Target, molybdenum cofactor biosynthesis protein MoaE from an Actinomycetes bacterium: MSPSGTSNGLGSRRSSGSSRSTPPAYPARAQGPGFGHPATMVLVREGLSVRVTTDPLDPAEAVAAVADEGAGGTCLFLGTVRDHSEEGPVTGLTYESWDELALARLRELGEELFARWPLRRAVLWHRSGELGVGEISVIVACSAAHRAEAFEACRHGIERLKQDVPIWKKEHLAHGESRWVMGA

Starting minibinder: MEYTLEDLEKLIKQLEKFFEEQGVNSEKKFKQVYEYASKSPELVKKAAEFVKKRGKDNGFKFKEQ

The target site combined hydrophobic side chains (Trp98, Leu101, Pro166, Trp168, Trp180) with charged ones (Glu96, Glu100, Arg105, Asp164, Lys170). The binder met it mainly through helices 2 and 3. The binder had 65 residues, so every higher number belongs to the target.

All structures and binding outcomes here were computed, and none was measured experimentally. Each trial made one or more swaps in the parent, the best design so far, and was compared with it.

## Trial 1: position 36

The swap p.Tyr36Thr was predicted to weaken binding greatly. In helix 2, the binder's tyrosine had lain against target Trp98, Glu100, Leu101 and Ala104, whereas the variant had no reliable pose. Threonine was probably too short to cover that surface.

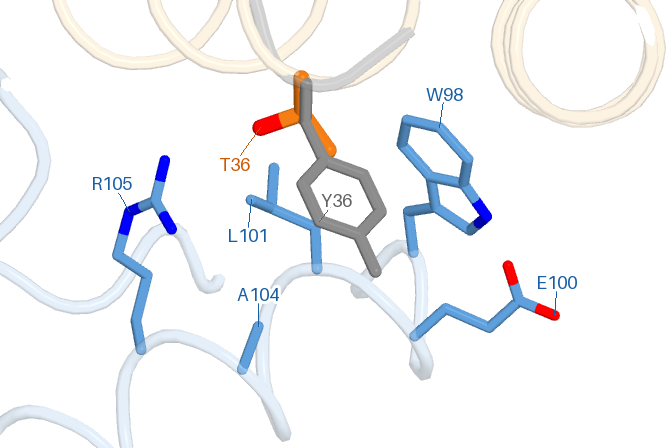
The swap p.Tyr36Thr is overlaid on the parent's pose near Trp98, Glu100, Leu101 and Ala104, with the old side chain gray, the new one orange and target residues blue. Only one of the repeated predictions is pictured each time, with dashes for its possible hydrogen bonds; only those that persist from model to model count as bonds in the text.

## Trial 2: positions 36, 47, 50 and 54

With p.Tyr36Arg, p.Ala47Gly, p.Phe50Ala and p.Arg54Gln, predicted affinity was far lower. The first three positions had all touched target Trp98, and binder Arg54 had paired with Glu96. No trustworthy pose emerged. Stripping so much packing was a plausible cause, though no single swap could be blamed.

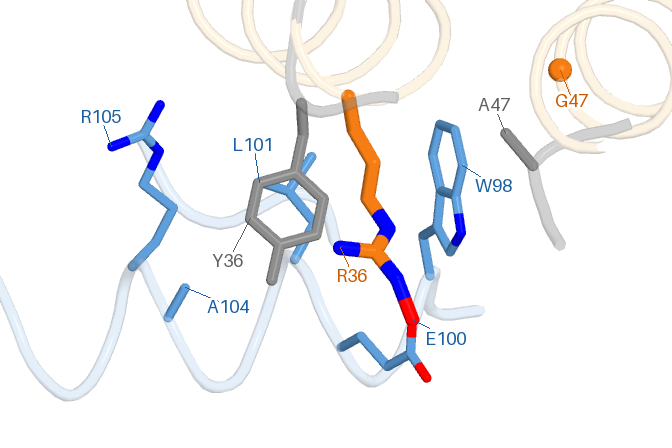
The swaps p.Tyr36Arg and p.Ala47Gly are shown with target Trp98, Glu100 and Leu101.

## Trial 3: positions 24 and 29

Together, p.Val24Gly and p.Lys29Tyr were predicted to strengthen binding, and the variant became the parent. The binder's loop lost its position 24 contact with target Trp180. In helix 2, Tyr29 gave up the lysine's hydrogen bond to the Ile167 backbone but kept the packing against Pro166, Ile167 and Trp168, adding Val165 and Ala184. A broad ring may have suited this nonpolar patch, although the glycine could also have contributed.

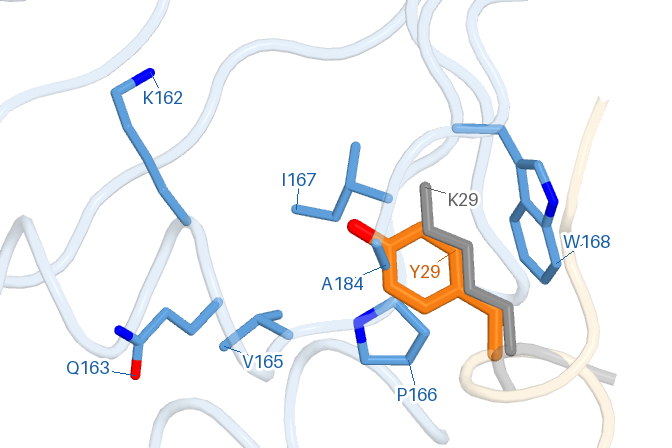
The swap p.Lys29Tyr is shown with target Val165, Pro166, Ile167, Trp168 and Ala184.

## Trial 4: positions 29 and 43

Predicted affinity fell with p.Tyr29Gln and p.Leu43Lys. Binder Gln29 hydrogen-bonded to Trp168 and the Ile167 backbone but covered less of the patch. In helix 3, position 43 traded packing against Trp98 for a salt bridge with Glu100, while binder Lys28 lost its bridge to Asp164. The new polar contacts apparently did not repay the losses.

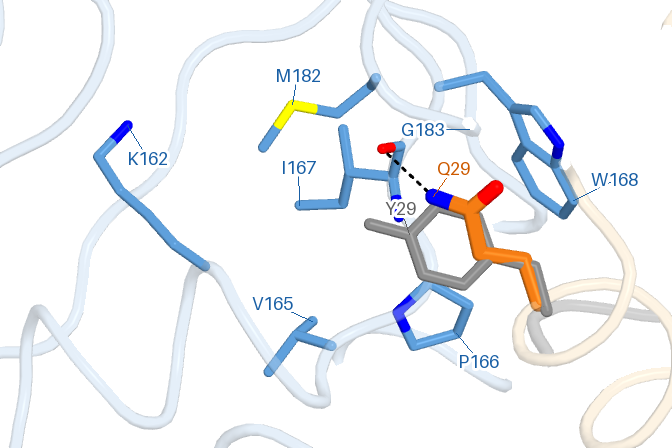
The swap p.Tyr29Gln is shown with target Pro166, Ile167 and Trp168.

## Trial 5: position 28

On its own, p.Lys28Met lowered predicted affinity. The helix 2 lysine had formed a salt bridge with target Asp164 and a hydrogen bond to the Gln163 backbone. Uncharged methionine made neither and only grazed Met182, suggesting that the amino group mattered here.

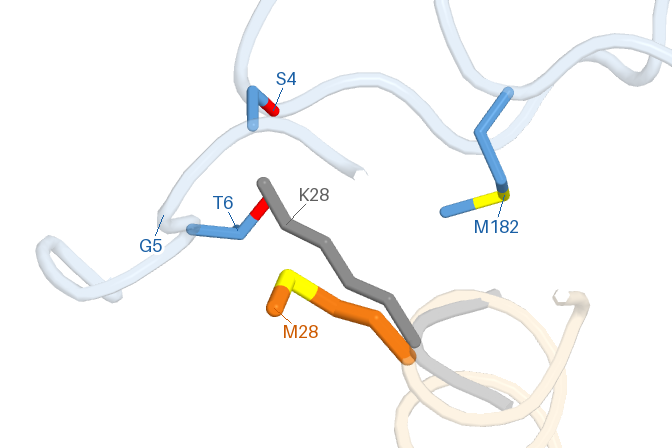
The swap p.Lys28Met is shown near target Met182, with the parent overlaid on the new pose.

## Trial 6: positions 29 and 46

The pair p.Tyr29Lys and p.Lys46Arg was predicted to weaken binding sharply. Binder Lys29 regained the Ile167 backbone hydrogen bond but packed only against Pro166 and Trp168. In helix 3, Arg46 preserved both the Trp98 contact and the Glu100 salt bridge, so the missing ring was the likelier, though unproven, cause.

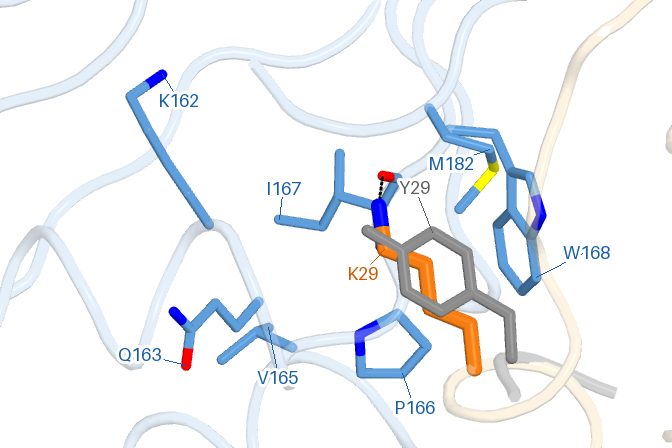
The swap p.Tyr29Lys is shown with target Val165, Pro166, Ile167 and Trp168.

## Trial 7: positions 29 and 43

Combining p.Tyr29Leu with p.Leu43Phe gave a much lower predicted affinity. The original residues had covered the Pro166 patch and touched Trp98, respectively. Both replacements were hydrophobic, yet the binder could not be placed with confidence, leaving no contacts to explain the loss.

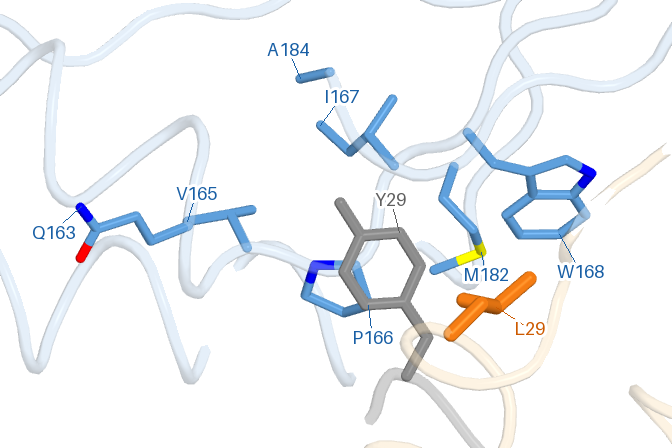
The swap p.Tyr29Leu is shown with target Val165, Pro166, Ile167 and Trp168.

## Trial 8: positions 46 and 50

Binding was predicted to be far weaker after p.Lys46His and p.Phe50Leu. Binder His46, shorter and usually neutral, lost the Glu100 salt bridge. Leu50 touched only Trp98, where phenylalanine had also reached Ser97 and Trp168. The pose shifted, perhaps because helix 3 had lost two supports at once.

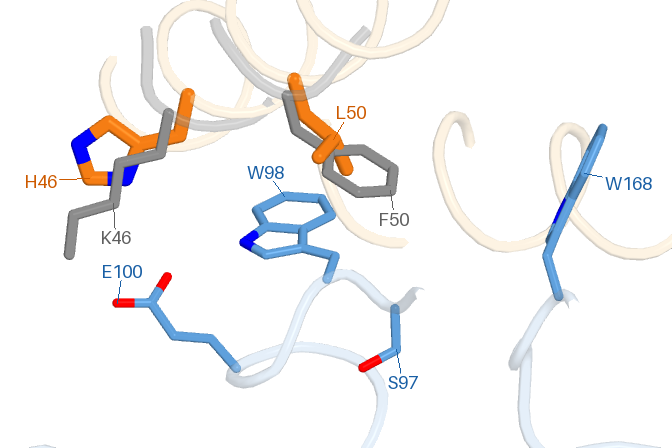
The swaps p.Phe50Leu and p.Lys46His are shown with target Ser97, Trp98, Glu100 and Trp168.

## Trial 9: positions 29 and 46

The swaps p.Tyr29Phe and p.Lys46Gln were predicted to weaken binding. Binder Phe29 kept Pro166, Ile167 and Trp168 and reached Gly183, but left Val165 and Ala184. Gln46 hydrogen-bonded to Trp98 but could not form the Glu100 salt bridge. The lost hydroxyl, the lost charge or both could have been responsible.

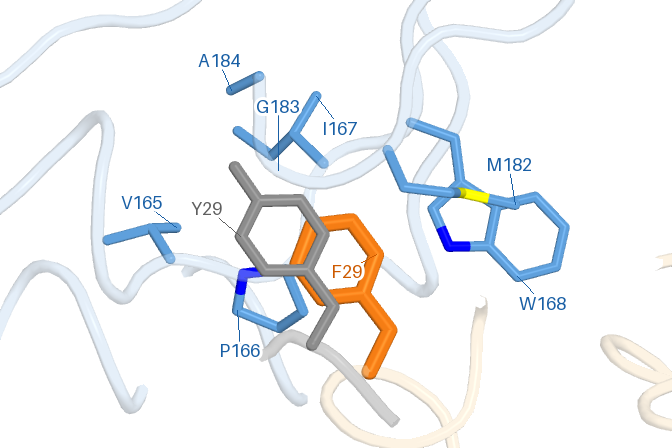
The swap p.Tyr29Phe is shown with target Val165, Pro166, Ile167, Trp168 and Gly183.

## Trial 10: position 32

Predicted affinity dropped steeply with p.Gln32Trp. The helix 2 glutamine had hydrogen-bonded to target Arg105 and the Asp164 backbone. Tryptophan lay against both residues and Pro166 but made neither bond, and binder Lys28 lost its salt bridge. Bulk seemed a poor substitute for an amide that could both donate and accept hydrogen bonds.

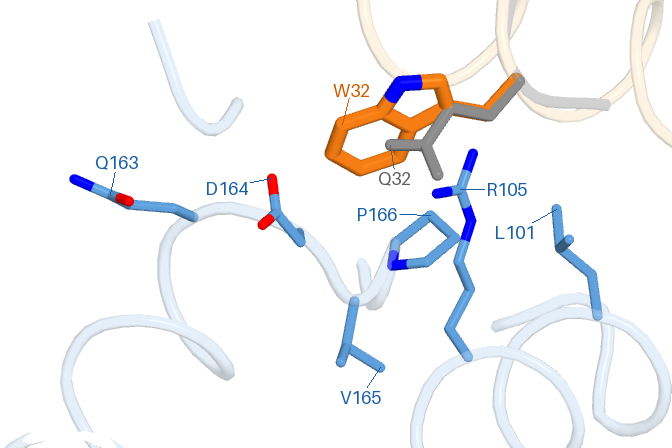
The swap p.Gln32Trp is shown near target Arg105, Asp164 and Pro166, with the parent overlaid on the new pose.

## Trial 11: positions 32 and 58

Pairing p.Gln32Trp with p.Asn58Met also left predicted affinity far below the parent's. Binder Trp32 again lacked both hydrogen bonds, and the pose moved. In helix 3, Met58 packed against Trp168 and Trp180 but lost the asparagine's hydrogen bond to Trp180. The added packing did not rescue the design.

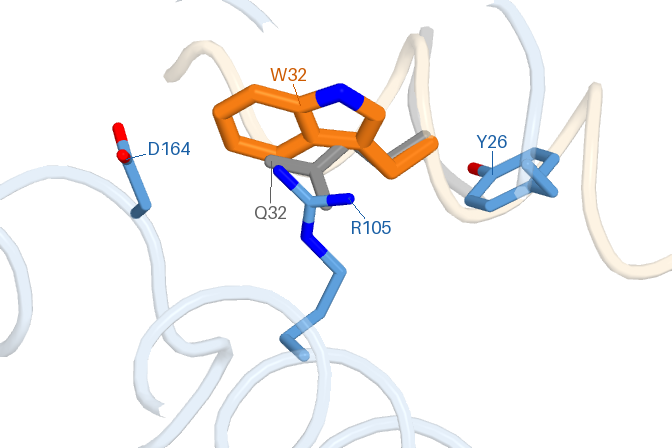
The swap p.Gln32Trp is shown near target Arg105 and Asp164, with the parent overlaid on the new pose.

## Trial 12: position 54

The single swap p.Arg54Phe was predicted to strengthen binding and was carried forward. In helix 3, the arginine had touched Trp168 and formed a salt bridge with Glu96. Phenylalanine gave up the bridge but packed against Glu96, Trp168 and Trp180, while binder Asn58 gained a hydrogen bond to Lys170. Contact with both tryptophans probably outweighed the charge pair.

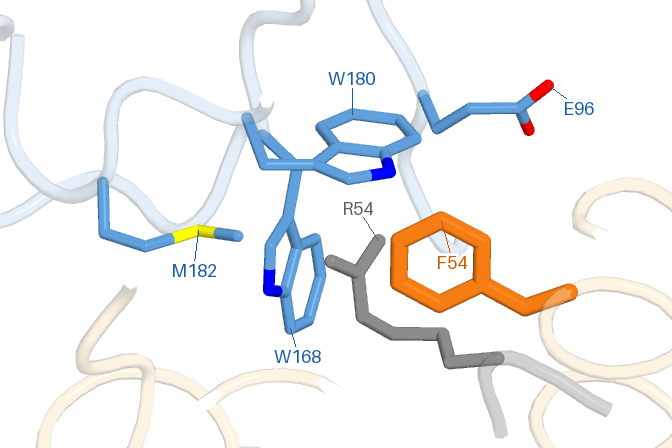
The swap p.Arg54Phe is shown with target Glu96, Trp168 and Trp180.

## Trial 13: positions 33, 43, 46 and 58

A large fall in predicted affinity followed p.Val33Ser, p.Leu43Trp, p.Lys46Thr and p.Asn58Tyr. The first three positions had contacted target Trp98, and binder Asn58 had hydrogen-bonded to Lys170 and Trp180. Without a dependable pose for the variant, the four effects could not be separated.

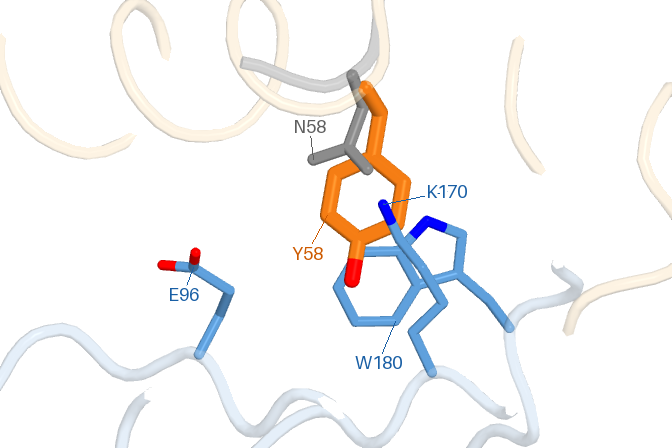
The swap p.Asn58Tyr is overlaid on the parent's pose near target Glu96, Lys170 and Trp180.

## Trial 14: position 54

With p.Phe54Thr, binding was predicted to weaken substantially. Binder Thr54 merely brushed Glu96 and reached neither Trp168 nor Trp180, and Lys28 and Tyr29 lost contacts too. Position 54 seemed to need reach, which arginine had partly supplied and phenylalanine had supplied better.

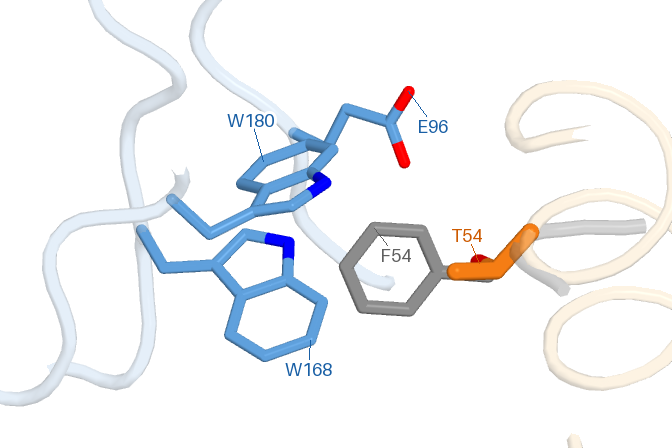
The swap p.Phe54Thr is shown with target Glu96, Trp168 and Trp180.

## Trial 15: positions 25 and 29

Predicted affinity was much lower with p.Asn25Leu and p.Tyr29Met. In the binder's loop, Leu25 gained packing against Trp180 and Val181, where asparagine had only skimmed Met182. Met29, however, lost contact with Val165 and Gly183, including the hydrogen bond that tyrosine made to the Val165 backbone in this parent. That loss may have outweighed the gain.

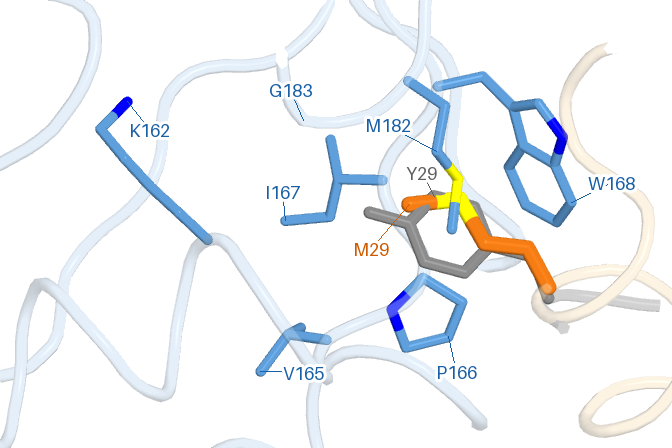
The swap p.Tyr29Met is shown with target Val165, Pro166, Ile167, Trp168 and Gly183.

## Trial 16: positions 18, 19, 22 and 25

The set p.Phe18Tyr, p.Phe19Val, p.Gln22Asn and p.Asn25Gly raised predicted affinity and gave a new parent. Two previously unengaged positions in helix 1 now met target Trp180: Tyr18 by packing and Asn22 by a backbone-to-backbone hydrogen bond. Val19 kept Trp180 but lost Met182, and Gly25 stayed marginal. Binder Tyr29 gained a hydrogen bond to the Lys162 backbone, while Asn58 exchanged its bond to Trp180 for one to Glu96. Helix 1 may have fitted the target strand better, but no swap was tested alone.

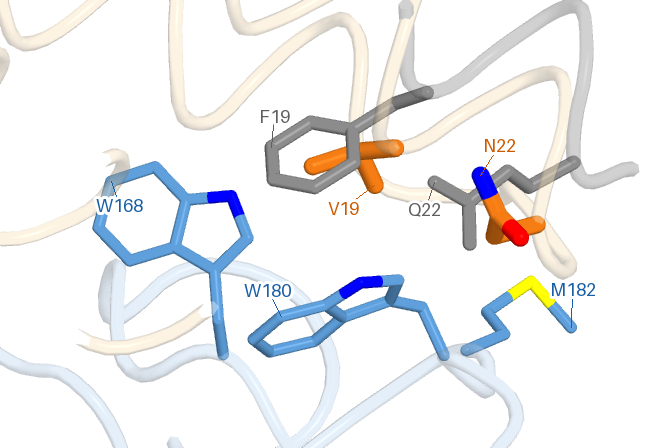
The swaps p.Phe19Val and p.Gln22Asn are shown with target Trp168, Trp180 and Met182.

## Trial 17: positions 33 and 57

Introducing p.Val33Ala and p.Asp57Trp was predicted to weaken binding severely. Binder Val33 had nestled among Trp98, Leu101 and Trp168, while Asp57 had sat near the like-charged Glu96. The variant's placement was uncertain. A gap left by alanine or crowding by tryptophan might have overwhelmed any relief from charge repulsion.

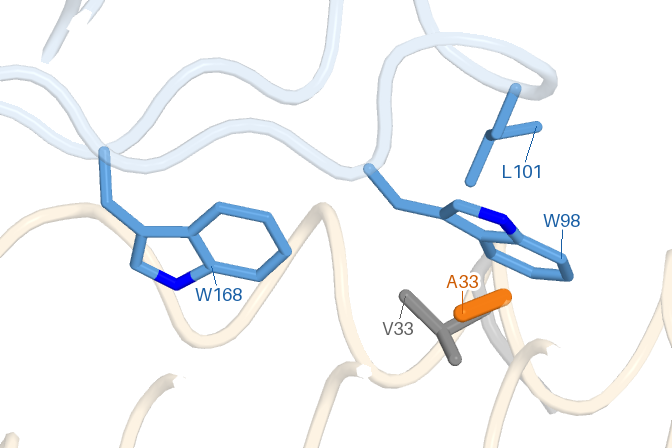
The swap p.Val33Ala is overlaid on the parent's pose near target Trp98, Leu101 and Trp168.

## The best design and what the target favored

The best design came from trial 16 and also carried the swaps of trials 3 and 12. Its interface was modelled with confidence, and its predicted affinity was far higher than the starting binder's.

Final sequence: MEYTLEDLEKLIKQLEKYVEENGGGSEKYFKQVYEYASKSPELVKKAAEFVKKFGKDNGFKFKEQ

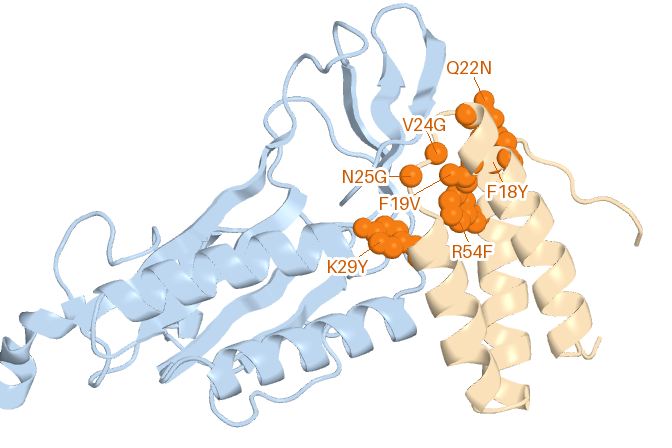
The final complex is shown with the target pale blue, the binder pale orange and the side chains that differ from the start as orange spheres.

The predictions favored aromatic binder residues over the target's hydrophobic surface. Single swaps supported Tyr36 beside Trp98 and Leu101, and Phe54 against Trp168 and Trp180. Combined swaps pointed, less directly, to Tyr29 along the Val165 to Trp168 stretch, Phe50 against Trp98 and Trp168, and nonpolar packing from Val33 and Leu43. Binder Tyr18, Val19 and Asn22 at Trp180 were supported only as a group with Gly25.

At the polar positions, the predictions favored a positive Lys28 for Asp164 and the amide of Gln32 for Arg105 and the Asp164 backbone. More tentatively, they favored Lys46 for Glu100 and a hydrogen-bonding Asn58 near Glu96 and Lys170. They argued against shrinking the aromatic anchors, replacing the polar groups at 28 and 32 with hydrophobic ones, or keeping a salt bridge at 54 where a ring could reach both tryptophans.